# Reading a minibinder's interface with a bacterial transcriptional regulator

The binder covers a mostly helical surface of a transcriptional regulator from Gammaproteobacteria: a nonpolar patch bordered by charged side chains, with an arginine-rich loop alongside.

Target sequence: MPINLSQTLKELQDKFGDQHAQIYELIAREDQVMSTYGLECATEIDSEIVALCLGDLVRSNYIKVFDKHNRRPAWEIVKDVAKAS

Starting binder, 93 residues: GKKISEYSKKELREKMREFLENIGREEVKKMVEVKDEKIFEKAFDESLDVVFNKLYNIVKEQGRNLTLEEFIEYFWIAYEDGISDRVEELENQ

All structures and outcomes here come from a model's predictions, and none from an experiment. Each mutant is built on the working design, the best so far, and compared with it. Changes always belong to the binder, and the residues they contact belong to the target.

## The charged rim and the central patch

What does V32L/K54R/E80Q do? V32 hydrogen-bonds through the backbone to target R71, K54 rests against target E48, and E80 pairs with target K68 beside P73.

Result: The mutant is predicted to weaken binding. R54 gains a salt bridge to E48 and L32 leans on R71, but Q80 cannot make the K68 bridge, and binder E33 leaves R71. The losses may outweigh the gains.

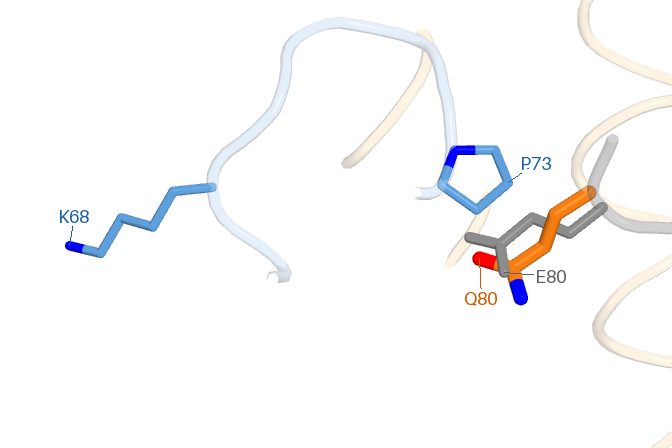
E80Q beside target K68 and P73, with the old side chain gray, the new one orange and target residues blue. In every panel, a dashed line is a polar contact in that particular model; the text counts only contacts that most of the models share.

How does E70P/Y74F/E80V fare? E70 forms a salt bridge with target R59, and E80 with K68. Y74 covers target L52, G55 and D56, hydrogen-bonding to the last.

Result: It is predicted to destabilize the complex greatly. F74 covers the same residues, but the polar bonds at all three positions disappear. Proline, lacking a backbone amide hydrogen, may also strain helix 3.

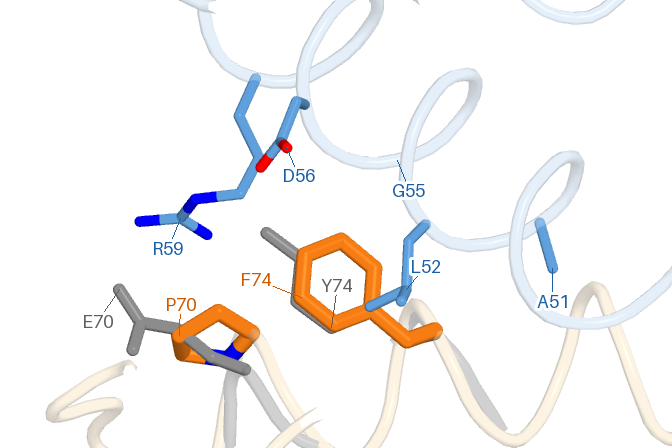
Y74F and E70P with target L52, G55, D56 and R59.

What about E33D/K54Y? E33 touches target R71 and makes a backbone hydrogen bond there, while K54 lies against target E48.

Result: The pair is predicted to be very harmful. D33 loses its hydrogen bond, and Y54 gains one to target D46. Removing a positive charge beside acidic residues may contribute, though the contacts hardly explain so large a drop.

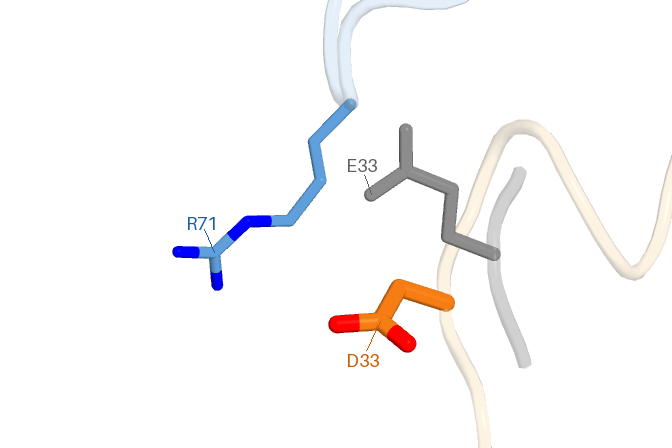
E33D next to target R71.

What happens with E70Q/Y74S/D81M? E70 pairs with target R59, and Y74 covers the patch around target L52. D81 touches target T36 and bridges to R72, but sits near the like-charged E40.

Result: Weaker binding is predicted. M81 removes that repulsion and meets T36 and S47, yet the bridges to R59 and R72 go. S74 bonds to the backbone of target A51 but seems too small to cover G55 and D56.

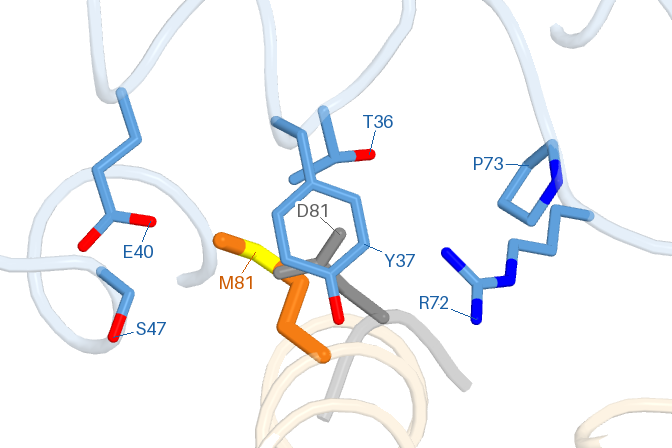
D81M among target T36, E40, S47 and R72.

## Helix 3 and its neighbors

Where does A78R/E88D lead? A78 only grazes target E48 and A51, and E88 pairs with target R72.

Result: These changes are predicted to destabilize the complex. R78 bridges to E48, and D88 pairs with both R71 and R72, so the contacts offer no explanation. Salt bridges require charges to shed water, and adding them need not pay.

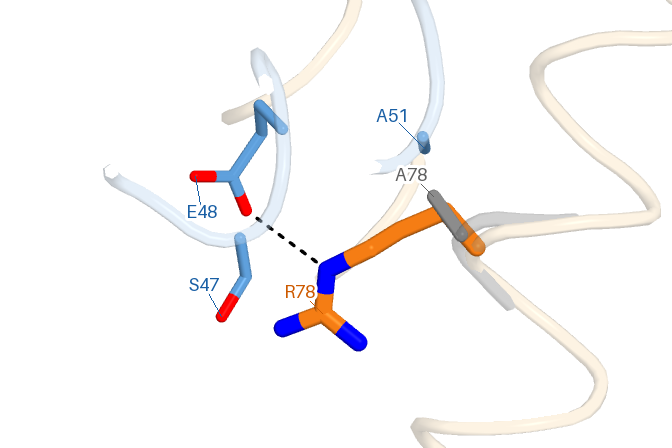
A78R near target S47, E48 and A51.

What follows from K54R/D85T? K54 lies against target E48, and D85 forms a salt bridge with target R72.

Result: This mutant is predicted to strengthen binding and becomes the working design. R54 keeps the E48 contact, while T85 hydrogen-bonds to R72. A neutral partner may satisfy that arginine with less crowding of acids along helix 3, though neither change is tested alone.

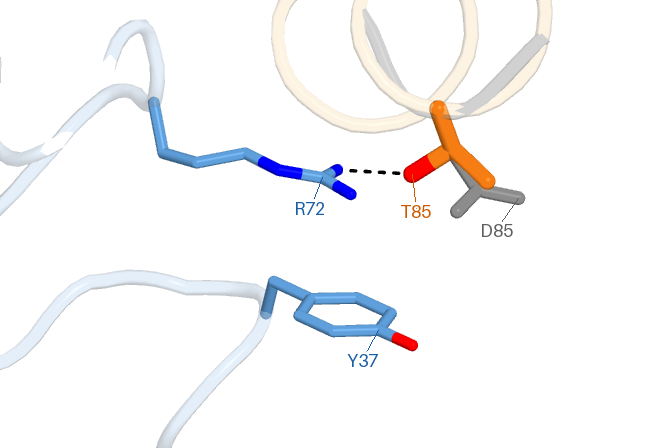
D85T beside target Y37 and R72.

How about Q62N/Y74R/E88Q? Q62 brushes target L52, Y74 lies across L52 and bonds to target D56, and E88 pairs with target R72.

Result: The prediction is a sharp weakening of binding. N62 drifts out of contact, and Q88 hydrogen-bonds to R72. R74 bridges to D56 but approaches the positive R59, while binder L55 and I58 come off L52. Arginine probably replaces a ring poorly on this nonpolar patch.

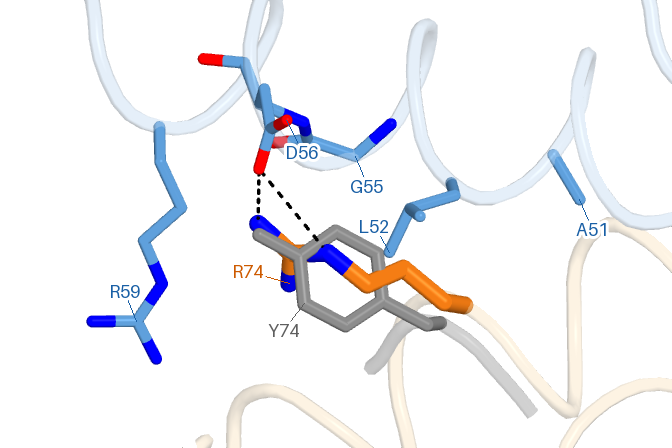
Y74R with target A51, L52, G55, D56 and R59.

What does Q62M/A78D bring? Both original residues make only glancing contact, Q62 with target L52 and A78 with target E48 and A51.

Result: The combination is predicted to be harmful. M62 settles against L52, but D78 puts a negative charge near target E40. Binder D81 also loses a hydrogen bond that the working design makes to the backbone of target Y37. With arginine also unsuccessful, position 78 may suit a small, neutral residue.

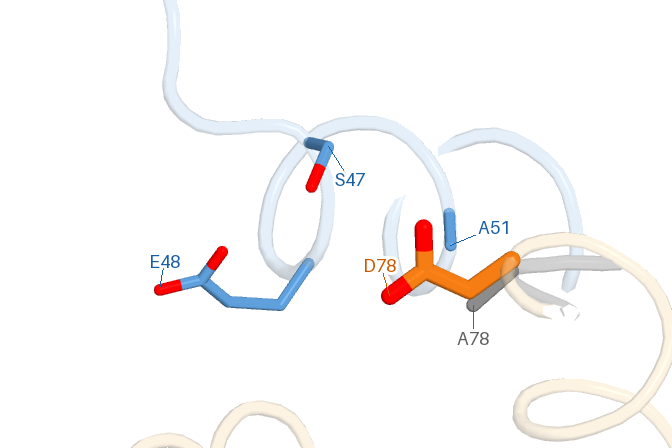
A78D near target S47, E48 and A51.

What is the effect of E73D/I77V/S84V? E73 pairs with target R59, I77 nestles among target A51, L54 and W75, and S84 skims target R71, R72 and P73.

Result: The complex is predicted to be strongly destabilized. D73 keeps its bridge, V77 keeps its neighbors, and V84 presses against both arginines, so no clear cause appears. Valine, a carbon short of isoleucine, may fill the nonpolar site less well.

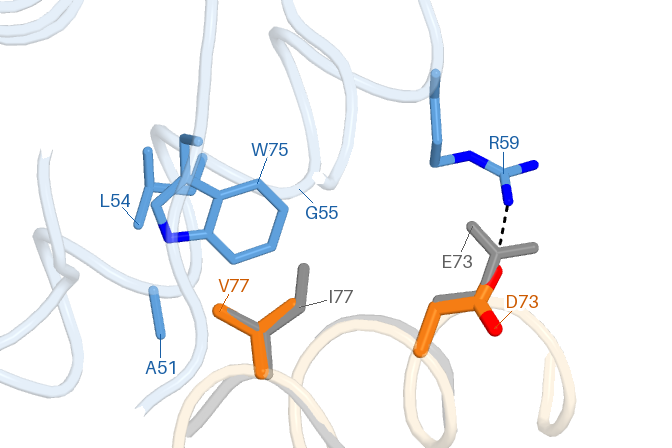
I77V and E73D with target A51, L54, R59 and W75.

And I77V/S84T/T85V? I77 meets target A51, L54 and W75, S84 grazes the arginine loop, and T85 hydrogen-bonds to target R72.

Result: Binding is predicted to weaken greatly. T84 touches R71, and V85 trades the R72 bond for contact with target Y37. The shared I77V is a suspect, but both mutants also put a beta-branched residue at 84, which helices tend to disfavor.

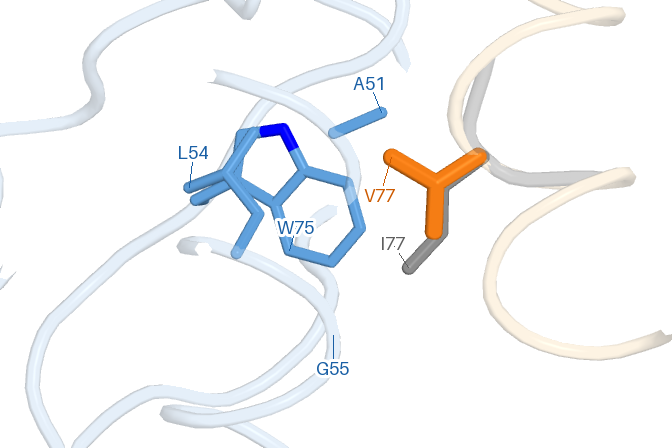
I77V against target A51, L54 and W75.

What comes of M31L/Y74S/T85D? M31 brushes target K68, Y74 covers target L52, G55 and D56, and T85 bonds to target R72.

Result: This set is predicted to be harmful. L31 only grazes R71, and D85 restores the original salt bridge. S74 again leaves G55 and D56 uncovered, and binder R64 ends up near the like-charged target R59. Losing the ring is a plausible cost.

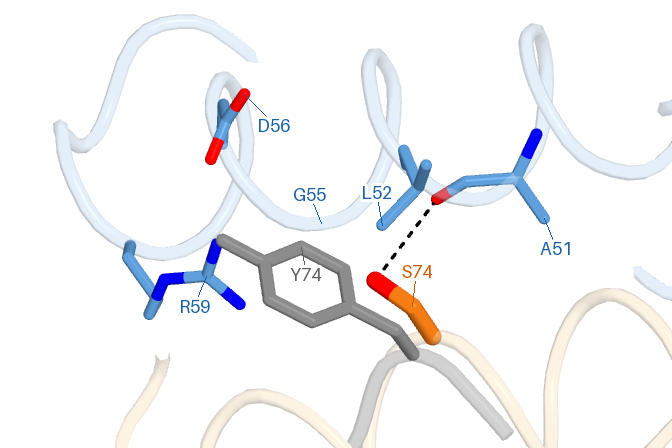
Y74S with target A51, L52, G55 and D56.

How does Y74S/E80Q/D81M compare? Y74 covers the central patch and E80 pairs with target K68. D81 contacts target T36, Y37 and R72, close to E40.

Result: A large destabilization of the complex is predicted. S74 covers less, Q80 gives up K68, and M81 touches T36 and S47 but drops the bonds to Y37 and R72. Binder T85 also releases R72. These losses probably add up.

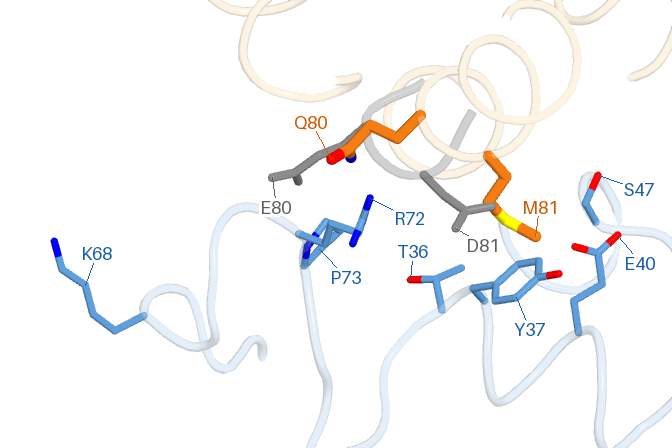
D81M and E80Q with target T36, Y37, K68, R72 and P73.

## The edges of the interface

What does V32P/E70L do? V32 makes a backbone hydrogen bond to target R71, and E70 pairs with target R59.

Result: The pair is predicted to weaken binding. P32 has no lasting contact with the target, and L70 touches R59 without balancing its charge. Like proline and glutamine before it, leucine at 70 cannot make the salt bridge, suggesting that the acid matters.

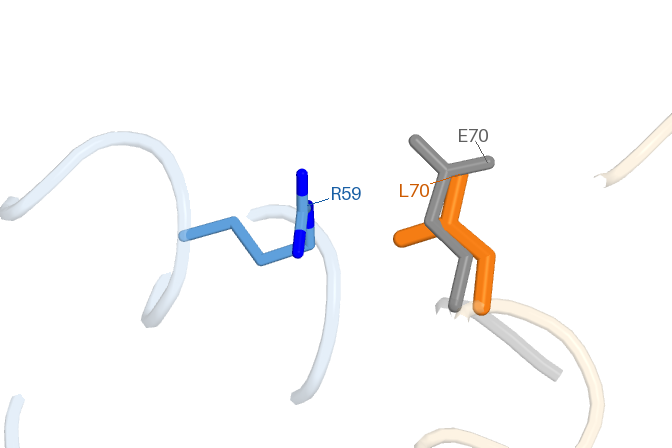
E70L beside target R59.

What about A78K/E91W? A78 skims target E48 and A51, while E91 forms a salt bridge with target R71.

Result: The changes are predicted to be very harmful. K78 lies against target S47, E48 and A51, W91 finds no stable partner, and binder I58 and V59 lift off target L52. A long side chain at 78 may disturb the fit, although the lost bridge could matter as much.

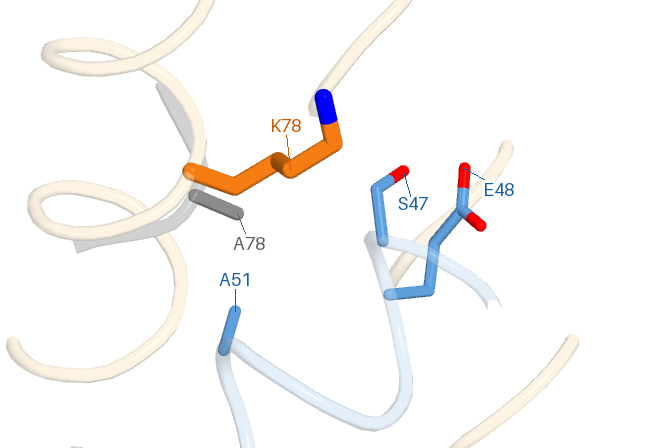
A78K near target S47, E48 and A51.

How does R64K/E80Y turn out? R64 pairs with target D56, and E80 pairs with target K68 while touching P73.

Result: It is predicted to destabilize the complex severely. Y80 hydrogen-bonds to the backbone of target N70, but K64 scarcely reaches D56, and binder E70 loses its bridge to R59. Arginine's longer reach may help organize this charged edge.

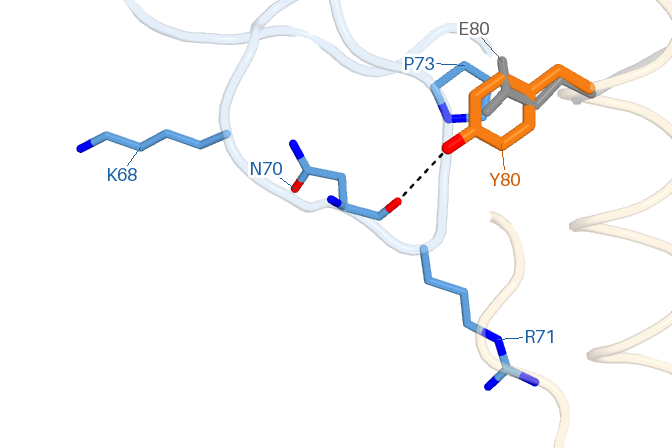
E80Y with target K68, N70, R71 and P73.

Where does R54N/Q62L/E88Y leave things? R54 rests on target E48, Q62 brushes target L52, and E88 pairs with target R72.

Result: Binding is predicted to weaken. N54 still touches E48, while L62 and Y88 make only faint contact. Binder L55, I58 and V59 all part from L52, suggesting that helix 2 sits less snugly.

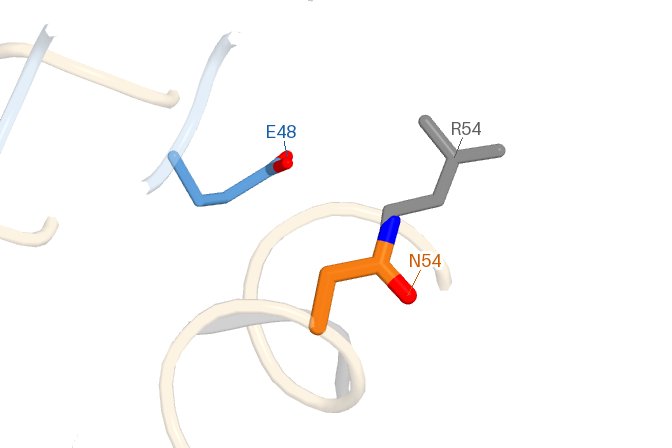
R54N beside target E48.

## The nonpolar core and the arginine loop

What happens with L55M/I77M/D81E? L55 meets target E48 and L52, I77 meets target A51, L54 and W75, and D81 sits among target T36, Y37, E40 and R72.

Result: The mutant is predicted to be severely harmful. The model cannot place the binder reliably, so no new contacts can be read. Longer, more flexible side chains may spoil a close fit, but that remains a guess.

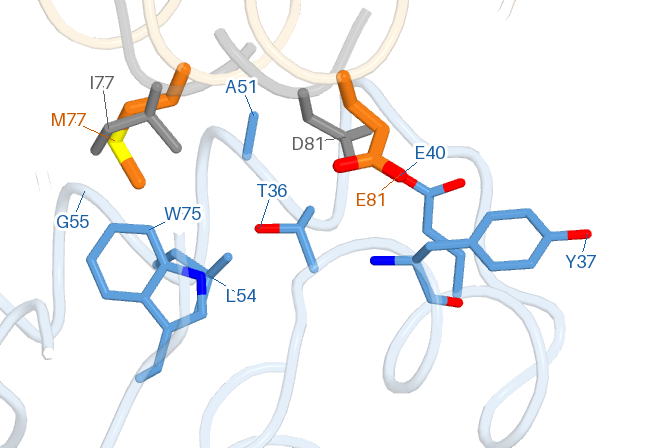
D81E and I77M with target T36, Y37, E40, A51, L54 and W75.

What is the effect of R54Y/E91Q? R54 lies against target E48, and E91 bridges to target R71.

Result: Much weaker binding is predicted. Y54 hydrogen-bonds to target D46, Q91 falls out of contact, and binder V32 loses its bond to R71. Both changes remove a charge opposite to that of the nearby target surface, which may be the cost.

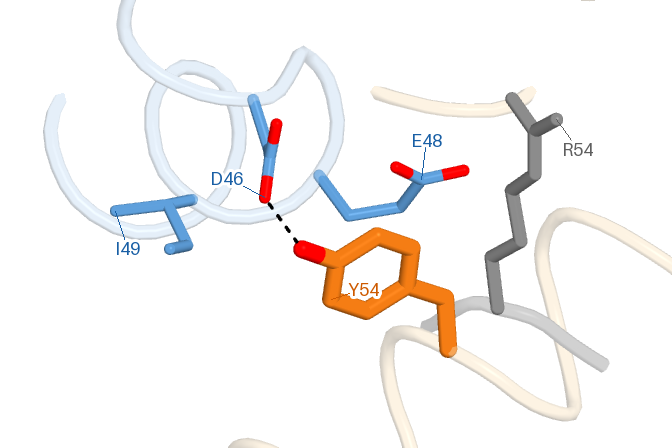
R54Y with target D46, E48 and I49.

What does E73K/E80Q/E88I do? The three glutamates form salt bridges with target R59, K68 and R72, respectively, and E80 also touches target P73.

Result: This mutant is predicted to stabilize the complex and becomes the working design. K73 has no persistent target contact, Q80 stays against P73, and I88 lies along R71 and R72. Binder M31 gains a backbone-to-backbone hydrogen bond with R71, and Y74 bonds to R59. Isoleucine may fit the arginines' nonpolar stems in a way that aspartate, glutamine and tyrosine do not. Credit remains shared, and E80Q also appears in two unsuccessful mutants.

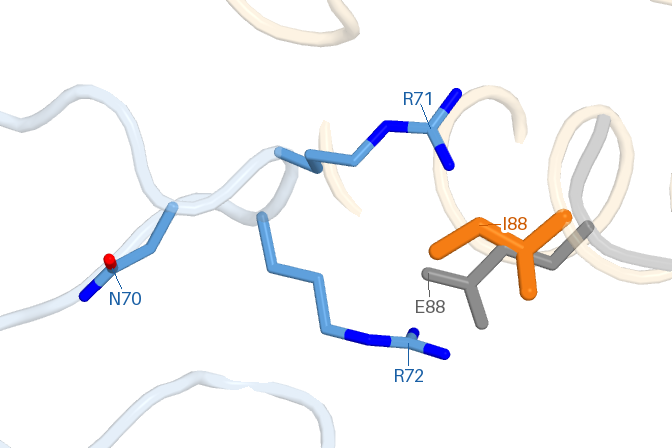
E88I beside target N70, R71 and R72.

## The interface as a whole

The best design carries K54R/E73K/E80Q/D85T/E88I. It is predicted to bind far more strongly than the starting binder, with a confidently modelled interface.

Final binder: GKKISEYSKKELREKMREFLENIGREEVKKMVEVKDEKIFEKAFDESLDVVFNRLYNIVKEQGRNLTLEEFIKYFWIAYQDGISTRVIELENQ

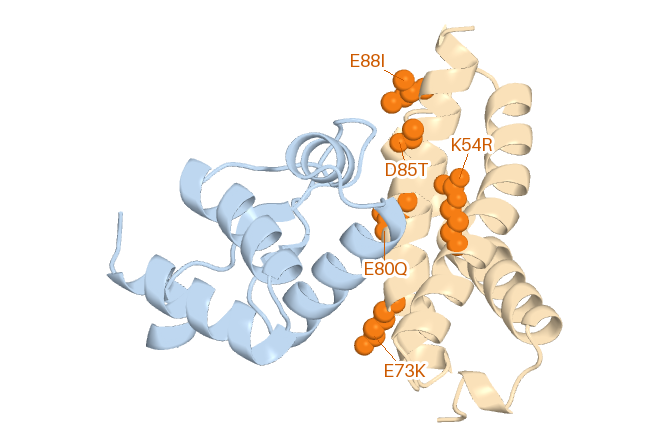
The final complex, with the target pale blue, the binder pale orange and side chains that differ from the start as orange spheres.

What does this target want from a binder? Since every mutant combines changes, lessons about single positions are inferences. At the center, the predictions favor close nonpolar cover: binder L55, I58 and V59 around target L52, and I77 against target A51, L54 and W75. Tyrosine at 74 supplies both a ring for the patch and a hydroxyl for target D56 and R59.

Around the rim, they favor selected charges: binder R54 near target E48, R64 with D56, E70 with R59, and E91 with R71. The target's arginine loop also takes backbone hydrogen bonds from binder M31 and V32, a neutral hydrogen bond from T85, and nonpolar contact from I88. Binder D81 remains despite the nearby target E40, as no mutant replacing it does better.

The predictions argue against replacing Y74 or I77, putting long or charged residues at 78, tyrosine at 54 or branched residues at 84, and removing the acids at 70 and 91. They favor a snug core with well-placed charges over simply adding salt bridges.